Mutating a minibinder against a Flavobacteriaceae Rieske domain protein

The target is a Rieske domain-containing protein from Flavobacteriaceae, possibly one domain of it: MKKNIFFIAFIFTLLGCGSDESFDNNPYLATPSFKYAINLELPKYANINNPGSAIYVNEPYVGISGVFVYNYGGGSFTAWEAACPNHIPDNDCRRMDLSSPIVTCPCDDYKYDLLTGGALADQEDDKKYYPLQAYHVRYSASTNVITISN

The starting minibinder: MEEFIEFLEEALGLDFSEEQLEKIKKLYEKYGKDLTSESFSLFRESLVEEFADELEGRSLNEVFANFYEYIEEEDPDGKDFSIEKFIEFLEKNR

Predicted structure:
Amino acid sequence: MKKNIFFIAFIFTLLGCGSDESFDNNPYLATPSFKYAINLELPKYANINNPGSAIYVNEPYVGISGVFVYNYGGGSFTAWEAACPNHIPDNDCRRMDLSSPIVTCPCDDYKYDLLTGGALADQEDDKKYYPLQAYHVRYSASTNVITISN
Amino acid sequence: MEEFIEFLEEALGLDFSEEQLEKIKKLYEKYGKDLTSESFSLFRESLVEEFADELEGRSLNEVFANFYEYIEEEDPDGKDFSIEKFIEFLEKNR
């Protein structure tokens, strides 16, 4: 009887994959696997040096449409997917517009906060809006390097 | 150059095609004599861009990220991200 229960549990696990629609499971965005180091001493990243500043990292294999990196201050950074979390990325809605600390989807003007990744208050709040897709970020003060990963 | 290619192939777990070898050689000749972190960053970005249509680009990003971690561990006050140091990293992690 234990073998039959094991096989049933195995099949149930396979059938249950990817069907739970929660705020943690964004139906519009892939979850790419990547690891990328950012040397903050390079001139192209000079704009991140103050708390409240952000940069856009547009490199091959980094996120879906790139990554916004936000300087929270005190050596703390956050990293967010640049693709709009409420649209499948395409030529018209591939990437959000950055005006730190806010990013805006160009297709519907919906705005998100880089501090928390959440949609701003007072926007069509009777709809379910997925937050920004977060990535892992690590900062090394000794090398002045940020590593972003998923 | 020949050792650099061998170490990089081993780190990526692949054999470069002749076309890939020519691209890598050109980038190494362009940036490899300048031992600065800026020249290394240009080499890194150019190499990943040349492989952008291939899964090797993602593996390269990971290899480079591991190199930055290696330097942090080896020299906590240093920022020597040169191609020369990268080759040492690849050799030590064979």

All structures and binding outcomes here were predicted by computation, and none was measured in an experiment.

1. The first variant carried Arg44Leu and Ala52Tyr, and its predicted affinity was far lower than that of the starting design. Arg44, in the binder's helix 3, had lain against target Tyr36 and hydrogen-bonded to it and to the backbone of target Ala37. Leucine, with no polar group, kept no steady contact. In a binder loop, Tyr52 rested on target Pro60 and Tyr61, replacing a backbone hydrogen bond to Tyr61. Losing the arginine was the likelier cost.

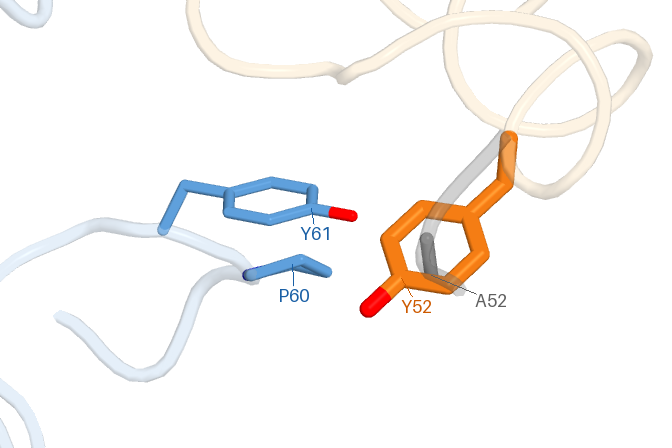
Ala52Tyr near target Pro60 and Tyr61, with the old side chain gray, the new one orange and target residues blue. These views use one predicted model apiece and draw its polar contacts as dashes; the description keeps to bonds found in a majority of the models.

2. Arg44Glu with Glu69Asp was disfavored by the calculation. Glu44 also failed to hold the target, and binder Ala52, Arg58 and Asn61 lost contacts with target Pro60 and Tyr61. In helix 4, Asp69 kept the salt bridge to target Lys35 and added one to Arg138. That extra charge pair apparently could not offset the losses, and the starting design was kept.

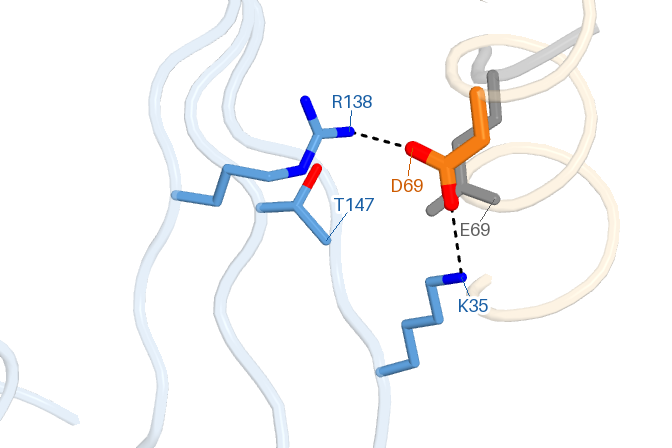
Glu69Asp with target Lys35, Arg138 and Thr147.

3. With Glu54Tyr and Ala65Leu, both in helix 4, the binder was much less likely to bind, by the model. No reliable complex emerged. Glu54 had made no steady contact, whereas Ala65 sat against target Lys35. A site that fits a methyl group may lack room for leucine, though the tyrosine could also have contributed.

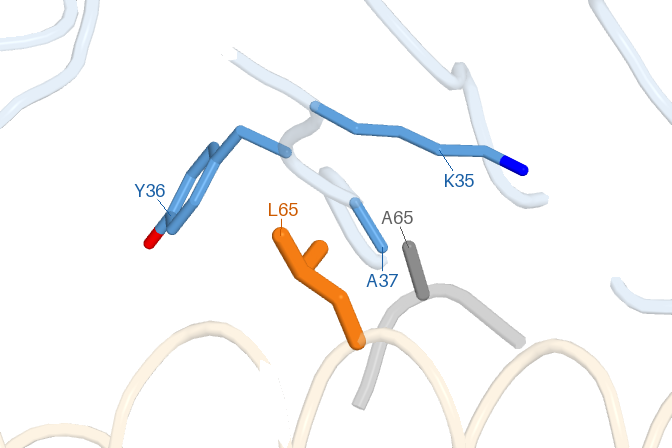
Ala65Leu with target Lys35, Tyr36 and Ala37.

4. Glu50Val and Ala52Lys raised predicted affinity, and this variant became the best design so far. Position 50, in helix 3, made no steady target contact before or after, and Lys52 lost the backbone hydrogen bond to target Tyr61. Binder Ser37 and Ser41 gained hydrogen bonds to target Asn39, while binder Glu72 and Lys79 lost some contacts. The same shifts had appeared in the first variant, so they did not by themselves explain the gain.

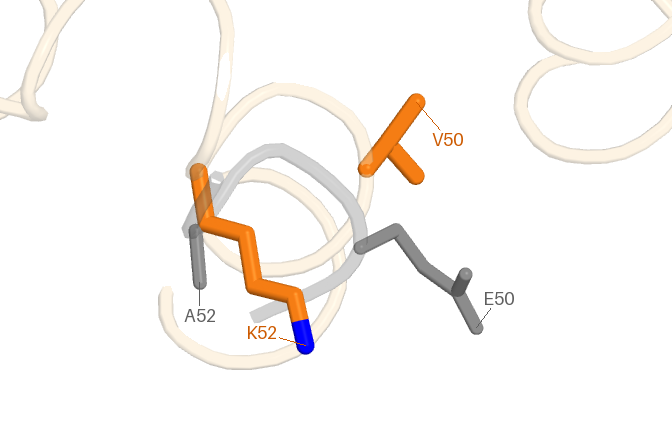
Ala52Lys and Glu50Val, with the old binder laid onto the new pose and no target residue close enough to draw.

5. The modelled interaction got stronger with Phe43Met and Leu55Lys, and both were carried forward. Position 43, in helix 3, still had no steady target contact, and Lys55, in helix 4, only grazed target Tyr61. Binder Arg44 traded its bond to the target Ala37 backbone for a salt bridge with target Glu59. Binder Ala65 reached target Ala37, and binder Tyr68 hydrogen-bonded to target Asn39. The benefit may therefore have been indirect, through better seating of existing interface residues.

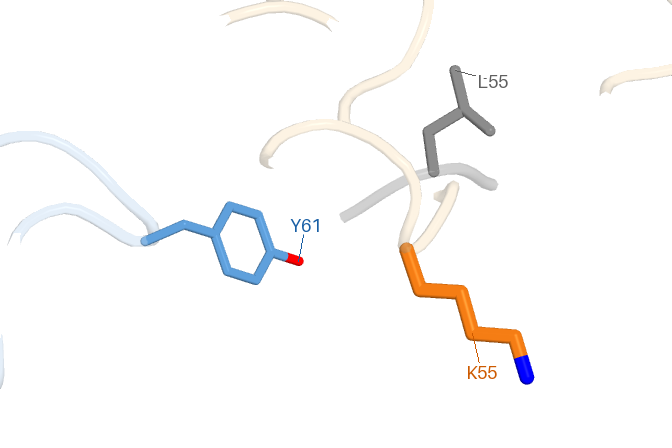
Leu55Lys beside target Tyr61.

6. Glu45Ile and Glu49Tyr, both in helix 3, lowered predicted affinity sharply. The binder could no longer be placed with confidence. Glu45 had formed a salt bridge with target Lys44, which isoleucine cannot do, while Glu49 had lacked a steady partner. The missing charge pair was the more evident explanation.

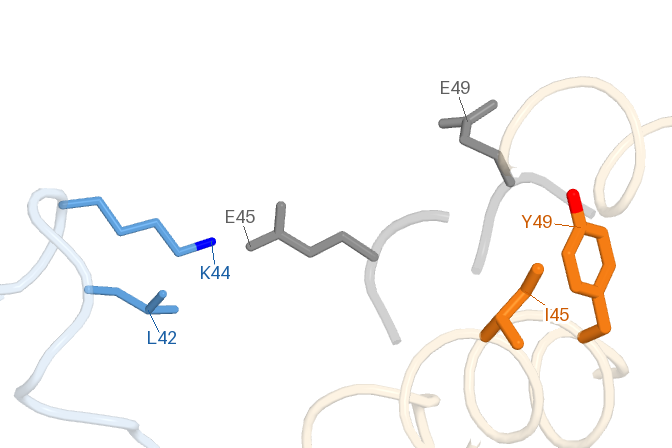
Glu45Ile and Glu49Tyr laid onto the earlier design's pose, with target Leu42 and Lys44.

7. The calculation strongly disfavored Glu69Phe with Pro76Leu. Phe69 lay against target Arg138 and Thr147 but gave up the salt bridge to target Lys35, and binder Ala65 lost contact with target Tyr36 and Ala37. In the binder loop, Leu76 lost proline's faint touch on target Ser142. An aromatic ring was probably a poor substitute for an acid between two basic residues.

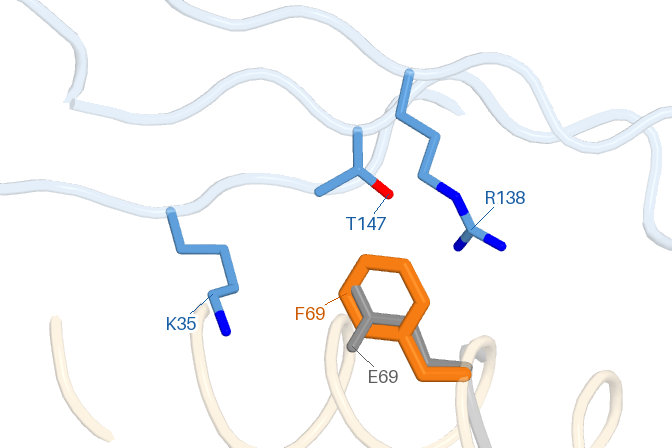
Glu69Phe with target Lys35, Arg138 and Thr147.

8. Next came Glu62Gln and Ala65Asp in helix 4, for which the modelled interaction was far weaker. The bound arrangement became uncertain. Glu62 had rested on target Lys35, and Ala65 had nestled against target Lys35, Tyr36 and Ala37. Aspartate would push a larger, charged group into that snug site, while glutamine removed a negative charge beside the lysine. Like the earlier leucine variant, this suggested that position 65 should stay small.

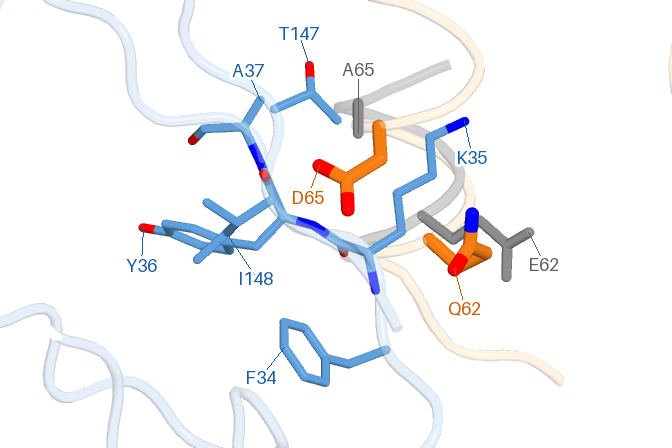
Ala65Asp and Glu62Gln laid onto the earlier design's pose, with target Phe34, Lys35, Tyr36, Ala37, Thr147 and Ile148.

9. Tyr68Asn and Ile71Leu, also in helix 4, made binding much less likely, by the model. No dependable placement was found. Tyr68 had covered target Ala37 and Val145 and hydrogen-bonded to Asn39, combining a broad ring with a polar tip. Asparagine offers neither that surface nor that reach. Ile71 had only brushed target Thr143, so its conservative replacement probably mattered less.

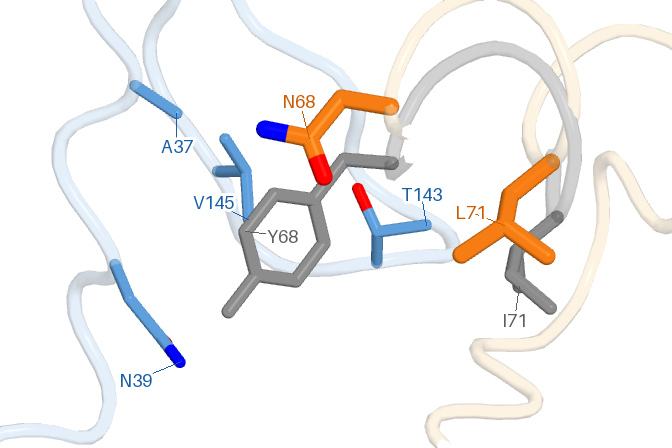
Tyr68Asn and Ile71Leu laid onto the earlier design's pose, with target Ala37, Asn39, Thr143 and Val145.

10. For Glu38Lys with Glu54Phe, predicted affinity was lower. Glu38, in helix 3, had touched target Glu41 and Leu42, placing two negative charges close together. Lys38 removed that repulsion but contacted only Leu42, forming no salt bridge. Position 54 went from a marginal contact with target Tyr61 to a backbone hydrogen bond. These contacts did not account for the decline.

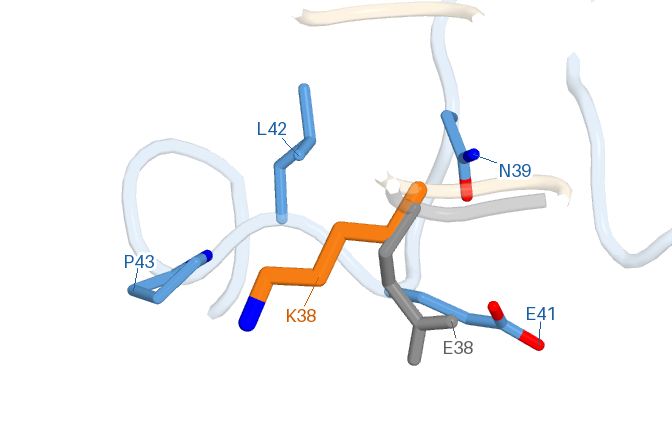
Glu38Lys with target Asn39, Glu41, Leu42 and Pro43.

11. Glu38Leu and Arg44Gln weakened the modelled interaction. Leu38 only skimmed target Glu41 and Leu42. Gln44 hydrogen-bonded to the backbone of target Ala37 but lost arginine's contacts with Tyr36 and its salt bridge to Glu59, and binder Glu62 left target Lys35. A shorter, neutral side chain at position 44 seemed unable to serve both the ring and the acid.

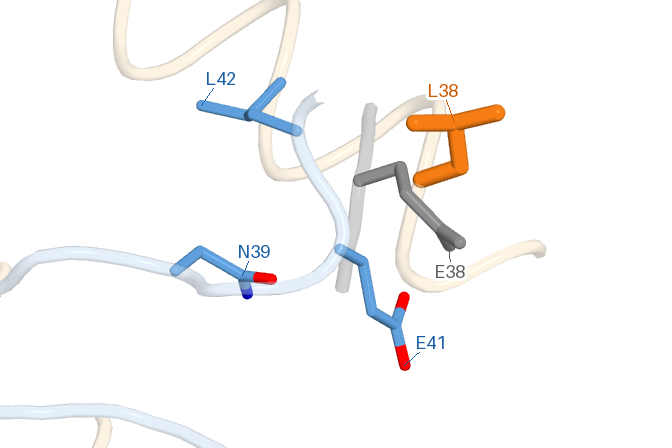
Glu38Leu with target Asn39, Glu41 and Leu42.

12. Glu38Pro with Phe51Ile was favored by the calculation and became the best design so far. Pro38 lightly touched target Asn39, Glu41 and Leu42, and position 51, also in helix 3, had no steady target contact with either side chain. Binder Leu42 gained contact with target Leu42, and binder Val48 with target Pro60. However, binder Ser41 lost its bond to target Asn39, and binder Glu45 came near the like-charged target Glu59. Relief of the repulsion at position 38 could not be the whole explanation, since lysine and leucine had removed it too. A resettling of the helix onto nonpolar groups may have helped.

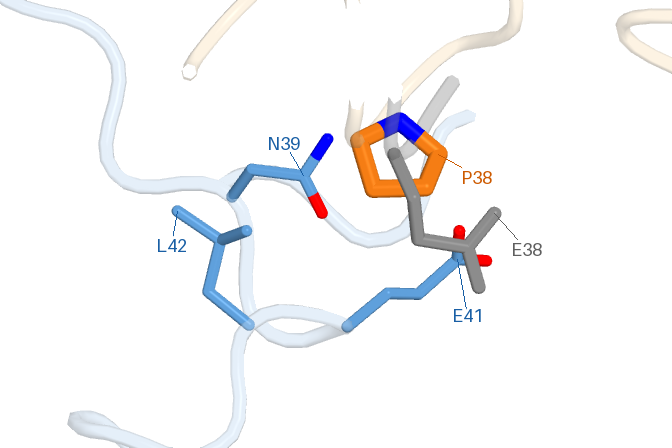
Glu38Pro with target Asn39, Glu41 and Leu42.

13. Predicted affinity fell steeply with Ser46Glu and Glu72Asp. The model found no convincing complex. Ser46, in helix 3, had made no steady contact, but Glu72, in helix 4, had formed a salt bridge with target Arg138 and a hydrogen bond with Ser140. Aspartate keeps the charge yet is one carbon shorter, and it may have fallen short of these partners.

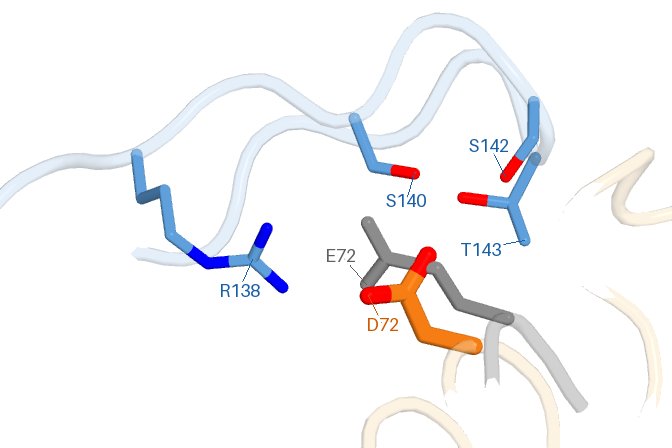
Glu72Asp laid onto the earlier design's pose, with target Arg138, Ser140, Ser142 and Thr143.

14. Pro38Lys and Asp53Trp were heavily disfavored by the calculation. Lys38 lay along target Glu41 and Leu42, again without a salt bridge. In the binder loop, Trp53 covered target Pro60 and Tyr61, where aspartate had only grazed Tyr61. Binder Val48 lost both of those partners, and binder Glu54 lost Tyr61. The bulky ring may have displaced useful contacts while making its own.

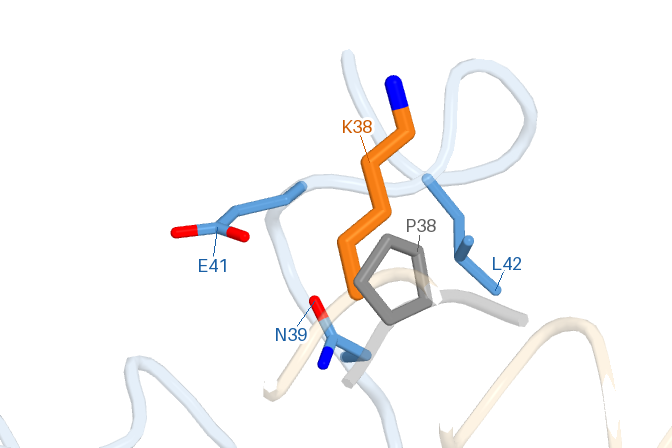
Pro38Lys with target Asn39, Glu41 and Leu42.

15. With Glu49Lys and Asn61Asp, the modelled interaction became far weaker. No trustworthy binding geometry remained. Glu49 had been at the fringe of target Pro60, whereas Asn61, in helix 4, had leaned on target Tyr36 and hydrogen-bonded to the Pro60 backbone. Proline's backbone can only accept a hydrogen bond, so exchanging asparagine's donor amide for a carboxylate probably broke this link.

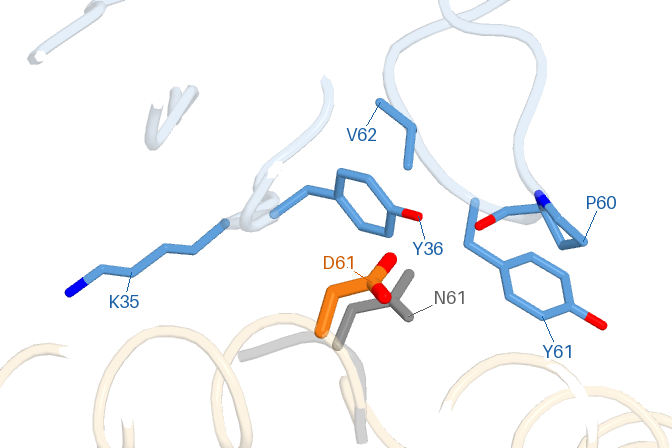
Asn61Asp laid onto the earlier design's pose, with target Lys35, Tyr36, Pro60, Tyr61 and Val62.

The best design overall was variant 12, which carried Glu38Pro, Phe43Met, Glu50Val, Phe51Ile, Ala52Lys and Leu55Lys. Its interface was modelled with confidence, and its predicted affinity was far higher than at the start.

Its sequence: MEEFIEFLEEALGLDFSEEQLEKIKKLYEKYGKDLTSPSFSLMRESLVEVIKDEKEGRSLNEVFANFYEYIEEEDPDGKDFSIEKFIEFLEKNR

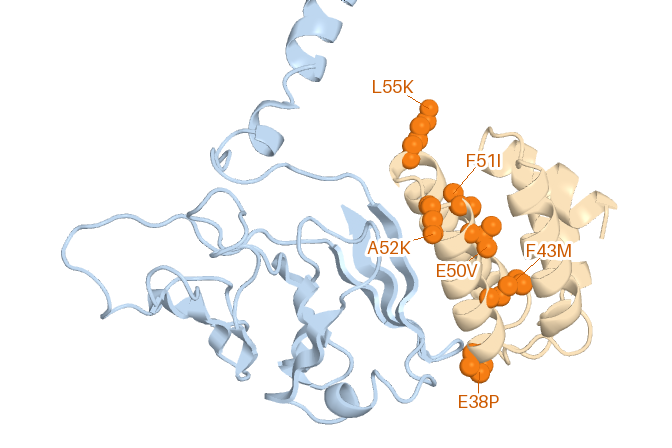
The final complex, with the target pale blue, the binder pale orange and side chains that differ from the start as orange spheres.

Because mutations came in pairs, the preference at any one position is an inference. The predictions favored a binder that holds the target strand from Lys35 to Asn39 with helices 3 and 4. In helix 3, that meant arginine at 44 for target Tyr36 and Glu59, an acid at 45 for target Lys44, and nonpolar Leu42 and Val48 against target Leu42, Pro60 and Tyr61. In helix 4, it meant a hydrogen-bond donor at 61 for the target Pro60 backbone, a small alanine at 65, and tyrosine at 68 over target Ala37 and Val145. Acids at 62 and 69 suited target Lys35, and a full-length glutamate at 72 suited target Arg138 and Ser140.

The calculation disfavored variants that removed those charge pairs, enlarged position 65, shortened position 68 or 72, or placed aromatic rings at positions 52 to 54, near target Tyr61. The predicted gains all came from mutations at the rim of the interface or away from it, with the central side chains left in place.